# Design review of a nanobody against UPF0235 protein EYP17_06265

The target was the bacterial UPF0235 protein EYP17_06265, possibly a single domain of it, and the binder was a nanobody (VHH) of 118 residues.

Target sequence: MCIRVRVVPRAKEDKIEGFSPDRILRVRVAAPLEKNRANERLVRVLANALEVARSQVRIVVGRTAREKVVEVKGADPGALERLG

Starting nanobody: QVQLQESGGGLVQAGGSLRLSCTTSGFTFSSANKSWFRQAPGEEREFVGRIDHTGGTTRYADSVKGRFTISRDNAKNTFYLQMNSLKTEDTAVYYCAAWIYEDKQRYWGQGTQVTVSS

Co-folded model of the target and the binder:
Amino acid sequence: MCIRVRVVPRAKEDKIEGFSPDRILRVRVAAPLEKNRANERLVRVLANALEVARSQVRIVVGRTAREKVVEVKGADPGALERLG
Amino acid sequence: QVQLQESGGGLVQAGGSLRLSCTTSGFTFSSANKSWFRQAPGEEREFVGRIDHTGGTTRYADSVKGRFTISRDNAKNTFYLQMNSLKTEDTAVYYCAAWIYEDKQRYWGQGTQVTVSS
Repeated sequence: MCIRVRVVPRAKEDKIEGFSPDRILRVRVAAPLEKNRANERLVRVLANALEVARSQVRIVVGRTAREKVVEVKGADPGALERLG
Repeated sequence: QVQLQESGGGLVQAGGSLRLSCTTSGFTFSSANKSWFRQAPGEEREFVGRIDHTGGTTRYADSVKGRFTISRDNAKNTFYLQMNSLKTEDTAVYYCAAWIYEDKQRYWGQGTQVTVSS
């Protein structure tokens, strides 16, 4: 499945804030966007919340942008409910 | 009230084995997803593995596949983490967790320390 994500970098802590009305997941990460650091934390945060291996989570669009598309392989049908 | 309590943590030498238990109460055990997480010093809590409520399907983090096994005993409202071929990198506080569909919420145990010495 694919998830549209908006990243808030340089946050105090990593936190999934939930879905906007237009179905974009807002995620705060405690890292800057530079040098792939925000992406590494985003993958970790999502993998933990979805209870999947990190290798099952991949940023497929927008690797250098705040708005990204993330592919998650093998997630169960109820996985998105765990993101709330 | 929902309760989860880990037990079985301790000190073990590398290459050894350890079995953790999570005893639960306050929810319908058979209808919850059961999972283990761990947190090493200075790190964020990370997913270790899950056993799904339907069919008992398991999945694991890449770093523990083939070494760790999750199982459950519905009659005892208890699920387990069998840890084999332990490495020093497995040293962490281990937490059990349950996702309860009625509440749409994950609940946590208090954690048990596992220390793997070389």

Numbering runs sequentially along each chain, with no antibody scheme. All structures and binding effects here are model predictions, and experiments might show something different.

The site combined the target's acidic loop residues Glu51 and Asp76 with the helical residues Asn48, Ala49, Glu81 and Arg82. The starting nanobody met this surface with all three CDR loops and with framework residues including Phe37 and Phe47. Each step applied a set of edits to the working design, the best nanobody up to that point.

1. With p.Asn33Asp, p.Arg50His and p.Trp99Asp, the modelled interaction got much weaker. In the starting binder, CDR2 Arg50 formed salt bridges with target Glu51 and Asp76, CDR3 Trp99 rested against target Glu81 and Arg82, and CDR1 Asn33 only grazed that arginine. The variant could not be placed reliably, so its contacts were unknown. Losing a long positive side chain and a broad ring together was a plausible cause.

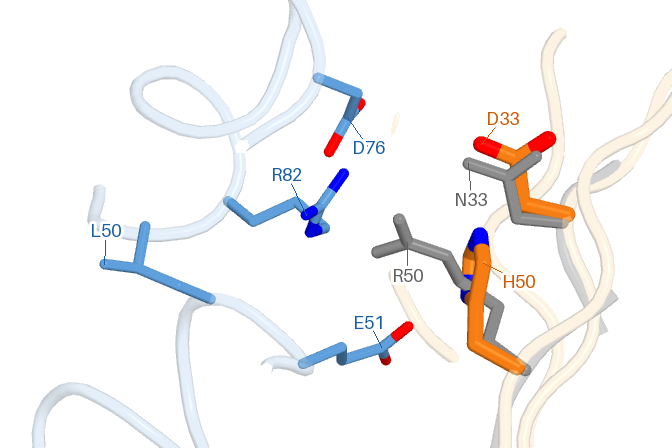
Edits p.Arg50His and p.Asn33Asp are overlaid on the earlier pose, with old side chains gray, new ones orange and target Glu51, Asp76 and Arg82 blue. Each close-up shows one of several predicted models, with close polar atoms joined by dashes; the description keeps to bonds found in a majority of the models.

2. The combination of p.Ser35Arg, p.Arg59Asn and p.Trp99Gln came out far behind in the prediction. CDR1 Ser35 had hydrogen-bonded to target Glu51, and CDR2 Arg59 to the backbone of target Gly74. No dependable pose emerged. Although arginine complements glutamate in charge, it may have been too large for the serine's place, and glutamine lacked the flat surface of Trp99.

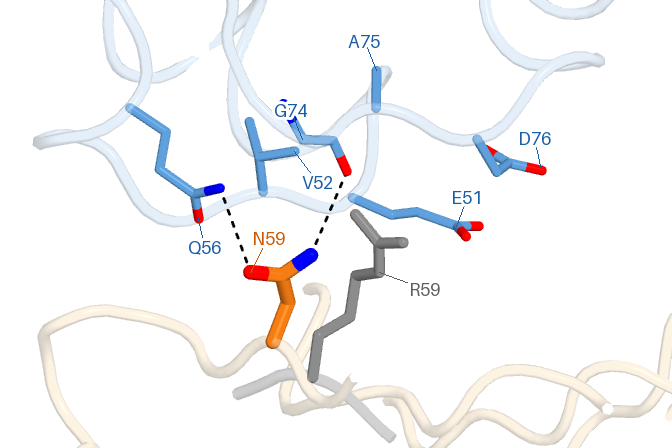
Edit p.Arg59Asn is shown with target Glu51, Gln56, Gly74 and Asp76.

3. A variant carrying p.Ser35Asn, p.Arg50Lys and p.Trp99Tyr was predicted to bind much more weakly. Each edit preserved a general character (polar, positive or aromatic), yet the binding orientation became uncertain. This suggested that exact reach and shape mattered somewhere around target Glu51, Asp76 and Arg82. Lysine, for example, keeps arginine's charge but not its planar array of hydrogen-bond donors.

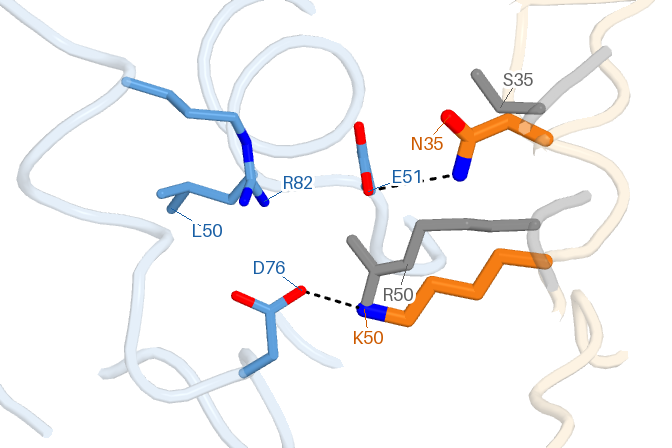
Edits p.Arg50Lys and p.Ser35Asn appear beside target Leu50, Glu51, Asp76 and Arg82.

4. Together, p.Thr57Asn, p.Tyr101Phe and p.Arg106Gln were predicted to be deleterious. CDR3 Arg106 had made a salt bridge with target Glu51 and a hydrogen bond to the backbone of target Ala49. Binder Tyr101 had only brushed target Asp76 and Glu81, and binder Thr57 had no lasting contact. The lost charge was therefore the likeliest explanation, though there was no reliable new pose to confirm it.

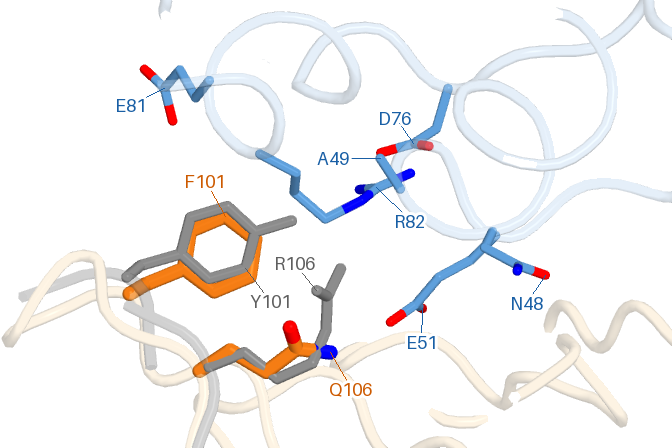
Edits p.Arg106Gln and p.Tyr101Phe are laid onto the earlier pose near target Ala49, Glu51, Asp76 and Glu81.

5. This step brought in p.Ser35Arg, p.Arg50Asn and p.Arg59Gln, and the modelled interaction weakened sharply. It removed the CDR2 arginines that had reached target Glu51, Asp76 and Gly74, and left the complex poorly defined. A new arginine at binder position 35 apparently could not stand in for them, perhaps because the placement of the charge mattered.

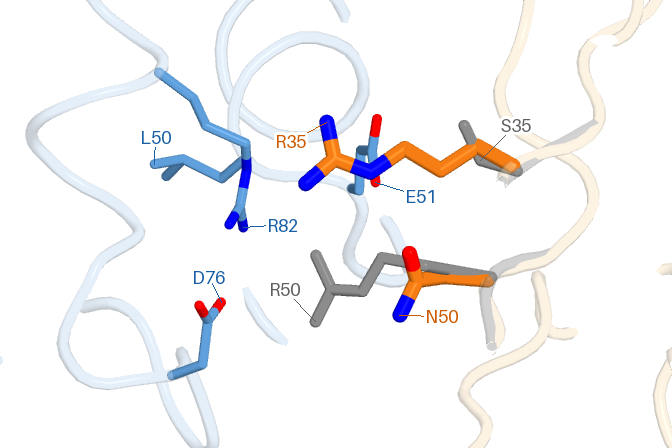
Edits p.Arg50Asn and p.Ser35Arg are superimposed on the earlier pose with target Glu51, Asp76 and Arg82.

6. The set p.Thr54Ser, p.Thr57Ser and p.Ile100Val was predicted to be neutral. None of these CDR2 and CDR3 positions engaged the target consistently before or after. Trimming a methyl group from side chains outside the contact surface seemed to be tolerated, and the starting nanobody remained the working design.

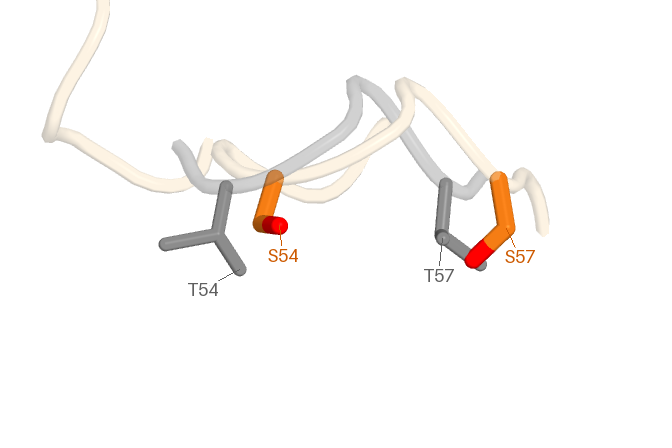
Edits p.Thr54Ser and p.Thr57Ser are shown with no target residue close enough to draw.

7. Combining p.Asn33Asp, p.Arg50Met and p.Trp99Gln put the variant far behind in the prediction. Its position on the target was unresolved. Methionine retains much of arginine's length but cannot form salt bridges with target Glu51 and Asp76. The simultaneous loss of the tryptophan ring beside target Glu81 and Arg82 may have contributed as well.

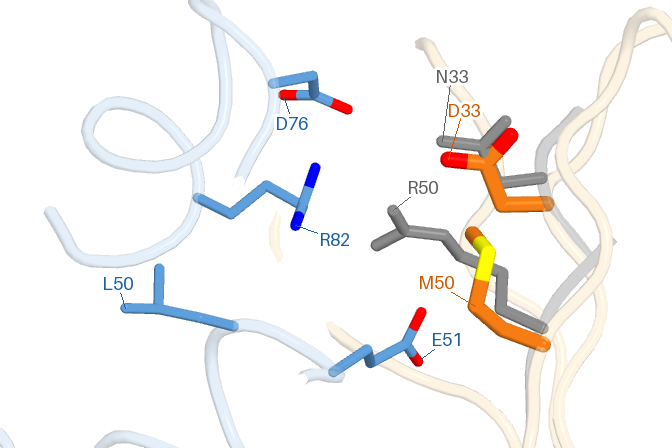
Edits p.Arg50Met and p.Asn33Asp are drawn with target Leu50, Glu51, Asp76 and Arg82.

8. With p.Lys34Pro, p.Thr54Ser and p.Glu102Ser, the nanobody was predicted to bind much more tightly, and it became the working design. None of the edited residues held a stable contact before or after, so their contacts did not explain the gain. Proline might have restricted CDR1, or removing a CDR3 negative charge might have eased the approach to an acidic patch, but neither edit was tested alone. In this design, binder Tyr101 lay against target Glu81.

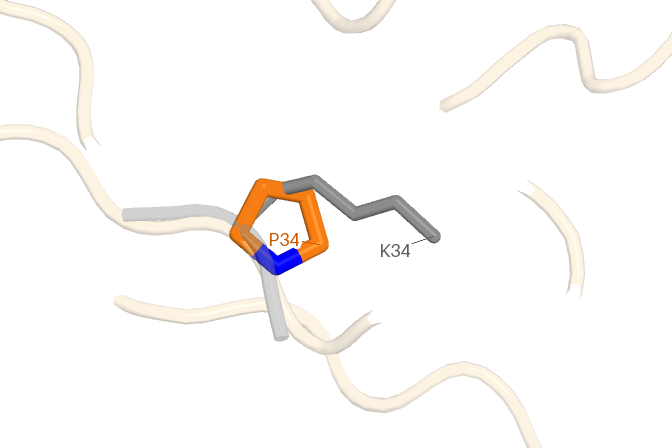
Edit p.Lys34Pro is shown with no target residue within drawing distance.

9. The edits p.Ser35Thr, p.Arg50Trp and p.Tyr101His were predicted to be strongly deleterious. No trustworthy pose was obtained. Tryptophan put a bulky neutral ring where binder Arg50 had paired with target Glu51 and Asp76, and histidine offered a smaller ring to target Glu81. Threonine kept a hydroxyl capable of bonding to target Glu51, making it the least likely culprit.

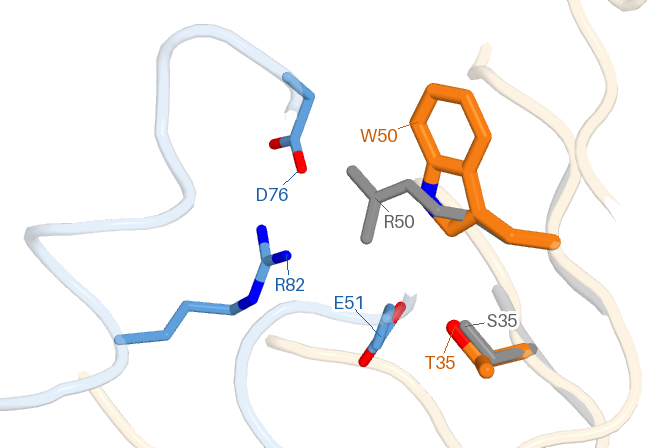
Edits p.Arg50Trp and p.Ser35Thr are overlaid on the earlier pose beside target Glu51, Asp76 and Arg82.

10. After p.Trp99Glu, p.Tyr101Trp and p.Arg106Glu, all in CDR3, the modelled interaction was far weaker. Binder Trp99 and Tyr101 had leaned on target Arg82 and Glu81 respectively, while binder Arg106 paired with target Glu51. The new contacts could not be assigned. Reversing the charge at position 106 probably turned attraction to that glutamate into repulsion, and any pull from target Arg82 on the new acids seemed insufficient.

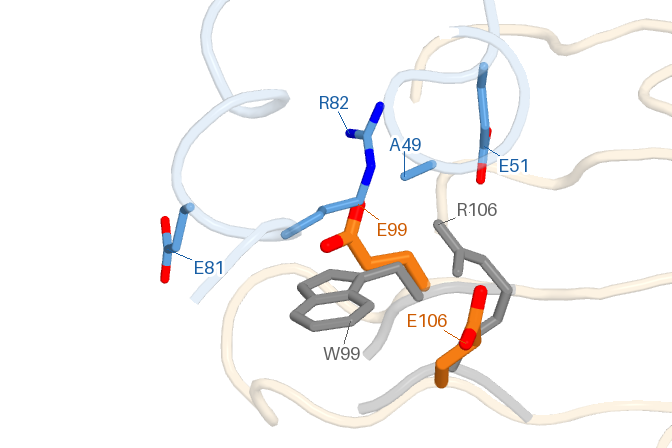
Edits p.Arg106Glu and p.Trp99Glu are placed on the earlier pose with target Ala49, Glu51, Glu81 and Arg82.

11. The variant with p.Arg50Ala, p.Tyr101Leu and p.Arg106Thr fell far behind in the prediction. It had no well-defined binding mode. Both binder arginines had sat near target Arg82, a like charge, but both had also formed salt bridges with target Glu51. Any relief from repulsion was apparently outweighed by losing those pairings, the tyrosine ring, or both.

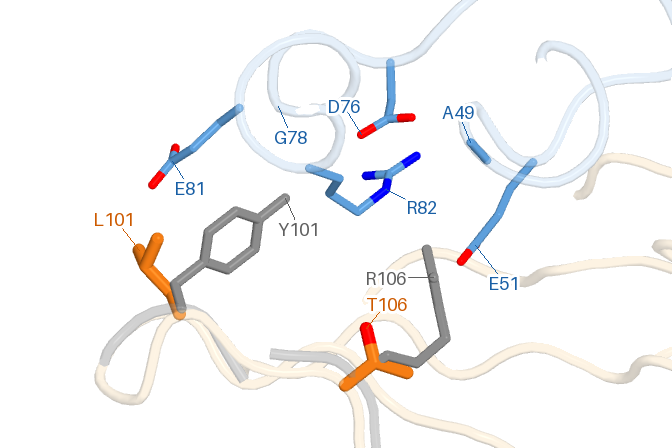
Edits p.Arg106Thr and p.Tyr101Leu are laid onto the earlier pose near target Ala49, Glu51, Glu81 and Arg82.

12. The set p.Asn33Asp, p.Pro34Lys and p.Ser35Thr came out ahead in the prediction and became the working design. Binder Asp33 formed a salt bridge with target Arg82, where asparagine had made no steady contact. Thr35 kept the hydrogen bond to target Glu51, and the restored Lys34, like the proline, had no lasting partner. The pose shifted: binder Arg59 gained packing and a salt bridge with target Asp76, and binder Trp99 met target Ala49. Binder Glu44 left both a salt bridge with target Arg41 and a like-charge neighbour, target Asp14, while binder Arg45 lost its backbone hydrogen bond to target Asn48. The new charge pairs plausibly drove the gain. Asp33 and Thr35 had appeared earlier only alongside a loss of Arg50, which may have masked their value.

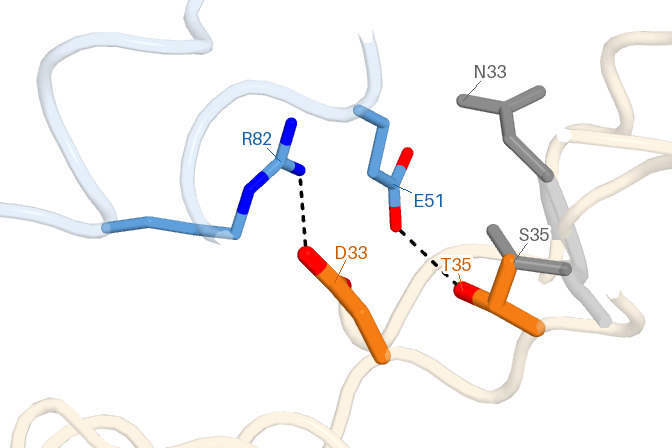
Edits p.Ser35Thr and p.Asn33Asp are shown with target Glu51 and Arg82.

13. Introducing p.Asp33Asn, p.Thr35Ser and p.His53Tyr gave much weaker predicted binding. Binder Asn33 only skimmed target Asp76 and Arg82, with no salt bridge, although Ser35 still bonded to target Glu51. In CDR2, Tyr53 lost the histidine's faint contact with target Glu81. The pose moved, bringing framework contacts with target Asn48 and Arg54 but separating binder Arg59 from target Asp76 and binder Trp99 from target Ala49. This supported a role for Asp33 without isolating it.

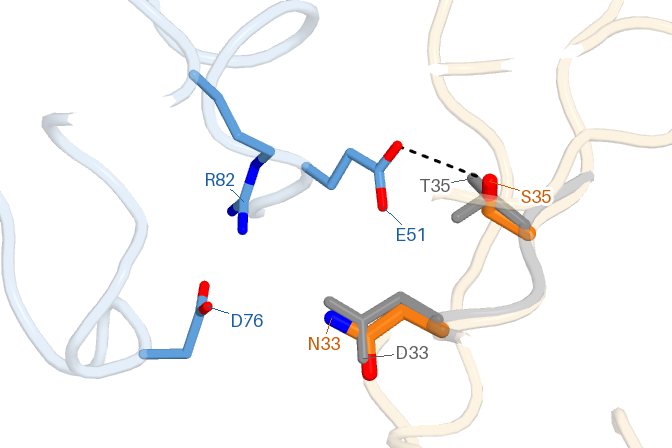
Edits p.Asp33Asn and p.Thr35Ser appear with target Glu51, Asp76 and Arg82, the old binder laid onto the new pose.

14. Taken together, p.Arg50Asn, p.Tyr101Ala and p.Asp103Phe were predicted to be highly deleterious. Binder Asn50 offered only a hydrogen bond to target Glu51 in place of arginine's salt bridges. Ala101 lost the ring's packing against target Glu81 and Arg82, and Phe103 lost a backbone hydrogen bond to target Lys15. As the pose shifted, target Asp76 lost its salt bridge with binder Arg59 and lay near the like charge of binder Asp33. The damage thus seemed to spread beyond the edited positions.

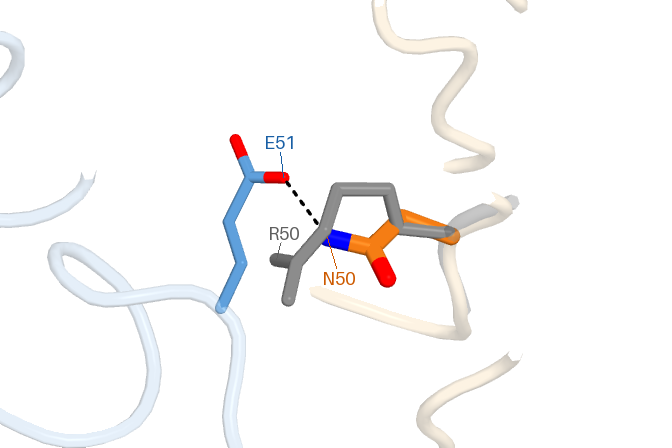
Edit p.Arg50Asn is shown beside target Glu51, with the old binder superimposed on the new pose.

15. The modelled interaction got much weaker with p.Arg50Phe, p.Asp103Asn and p.Lys104Ser. CDR3 Lys104 had lain along target strand residues Ile16, Glu17 and Gly18 and against target Leu83. Serine was probably too short to cover that surface, and phenylalanine could not replace the salt bridges of binder Arg50. The variant's own placement remained uncertain.

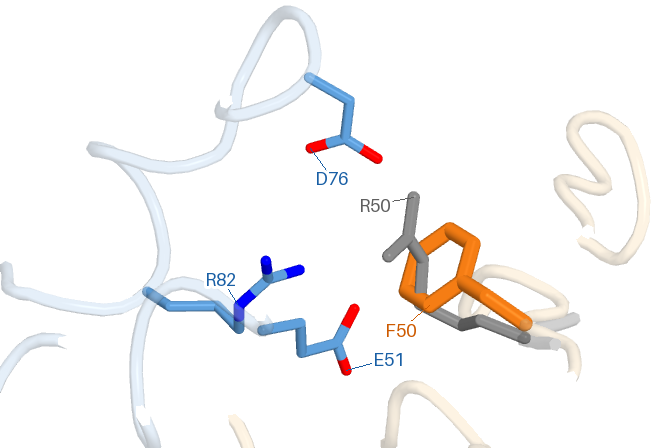
Edit p.Arg50Phe is overlaid on the earlier pose with target Glu51, Asp76 and Arg82.

16. A nanobody bearing p.Asp33Gly, p.Thr35Val and p.Arg59Asp came out far behind in the prediction. It adopted a different pose, in which Gly33 had lost the salt bridge to target Arg82. Val35, similar to threonine in shape but lacking the hydroxyl, touched target Glu51 without a hydrogen bond. Asp59 made only glancing contacts and no longer paired with target Asp76, which its reversed charge may have repelled.

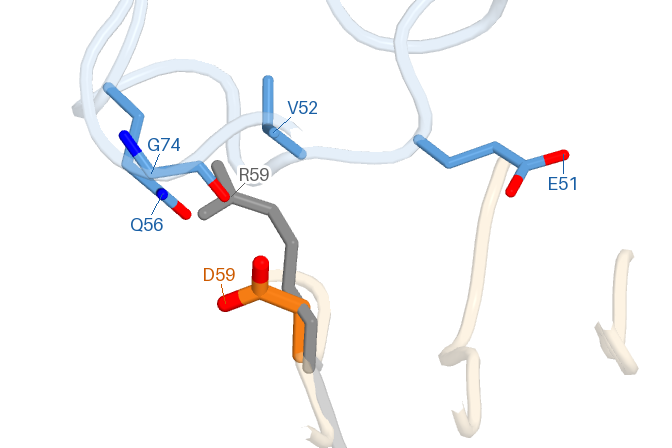
Edit p.Arg59Asp appears with target Glu51, Val52, Gln56 and Gly74, the old binder laid onto the new pose.

17. With p.Asp33Leu, p.Tyr101His and p.Lys104Thr, the design was predicted to bind far more weakly. No convincing arrangement of the complex was found. Leucine could not pair electrostatically with target Arg82, and the smaller CDR3 side chains presumably covered less of the target's helix at Glu81 to Leu83 and its strand at Ile16 to Gly18.

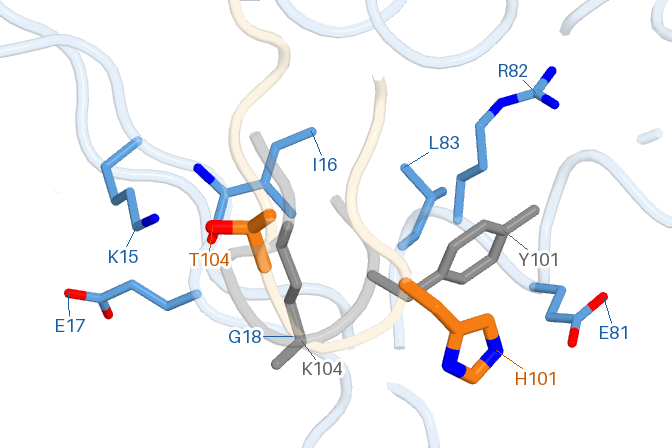
Edits p.Lys104Thr and p.Tyr101His are placed on the earlier pose near target Ile16, Glu17, Gly18, Glu81, Arg82 and Leu83.

18. The edits p.Asp33Asn, p.Thr35Ser and p.Asp103Glu greatly weakened the modelled interaction. In a different pose, binder Asn33 hydrogen-bonded to target Asp76 instead of pairing with target Arg82, Ser35 scarcely reached target Glu51, and Glu103 lost the backbone bond to target Lys15. As in step 13, reverting positions 33 and 35 accompanied a large setback, although the longer acid at 103 may have shared responsibility.

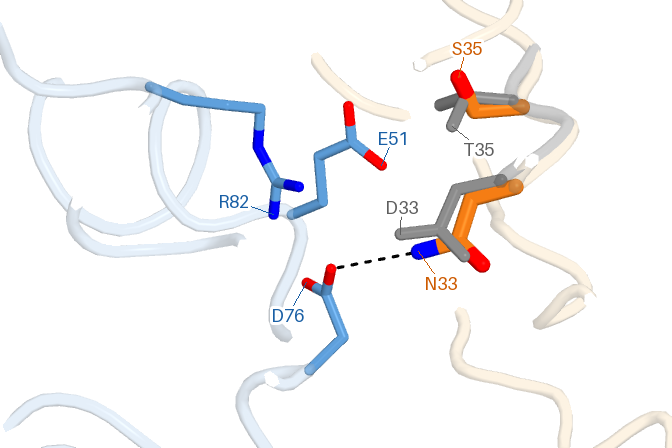
Edits p.Asp33Asn and p.Thr35Ser are drawn with target Glu51, Asp76 and Arg82, the old binder overlaid on the new pose.

The best design overall came from step 12. It carried p.Asn33Asp and p.Ser35Thr, plus p.Thr54Ser and p.Glu102Ser from step 8. It was predicted to bind much more tightly than the starting nanobody, with a confidently modelled interface.

Final nanobody: QVQLQESGGGLVQAGGSLRLSCTTSGFTFSSADKTWFRQAPGEEREFVGRIDHSGGTTRYADSVKGRFTISRDNAKNTFYLQMNSLKTEDTAVYYCAAWIYSDKQRYWGQGTQVTVSS

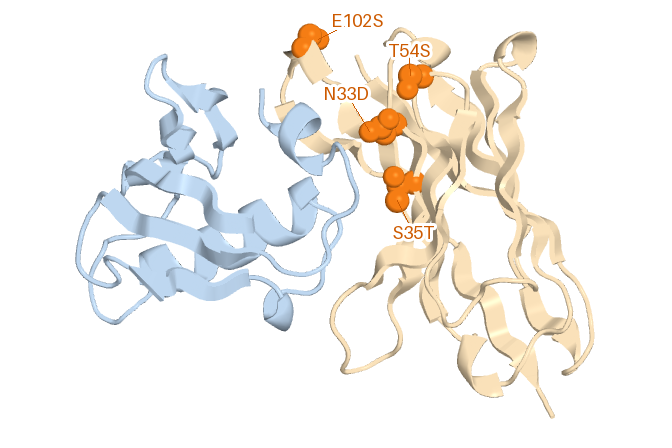
The whole final complex is shown with the target pale blue, the binder pale orange and the side chains that differ from the start as orange spheres.

The predictions favored a binder that matched both the acidic and the basic parts of this site. Target Glu51 was held by arginines at binder positions 50 and 106, a small hydroxyl-bearing side chain at 35 and framework Phe47. Target Asp76 paired with binder Arg50 and Arg59, while binder Asp33 and Glu44 complemented target Arg82 and Arg54 respectively. In CDR3, the favored design laid the aromatic rings of Trp99 and Tyr101 against the target's helices, and reached its strand through the backbone of Asp103 and the long side chain of Lys104. Binder Ser54 and Ser102 came with a large predicted gain but had no direct contact to account for it.

The predictions argued most consistently against replacing binder Arg50, since every variant without it fell far behind, even the one with lysine. They also disfavored neutral or acidic residues at binder positions 59 and 106, substitutes for Trp99, Tyr101 or Asp103, a shorter side chain at 104, a bulky or hydroxyl-free one at 35, and removal of the acid at 33 once it was paired. Because edits always came in groups, these preferences were inferred from recurring patterns and contacts, and no single position's contribution was established alone.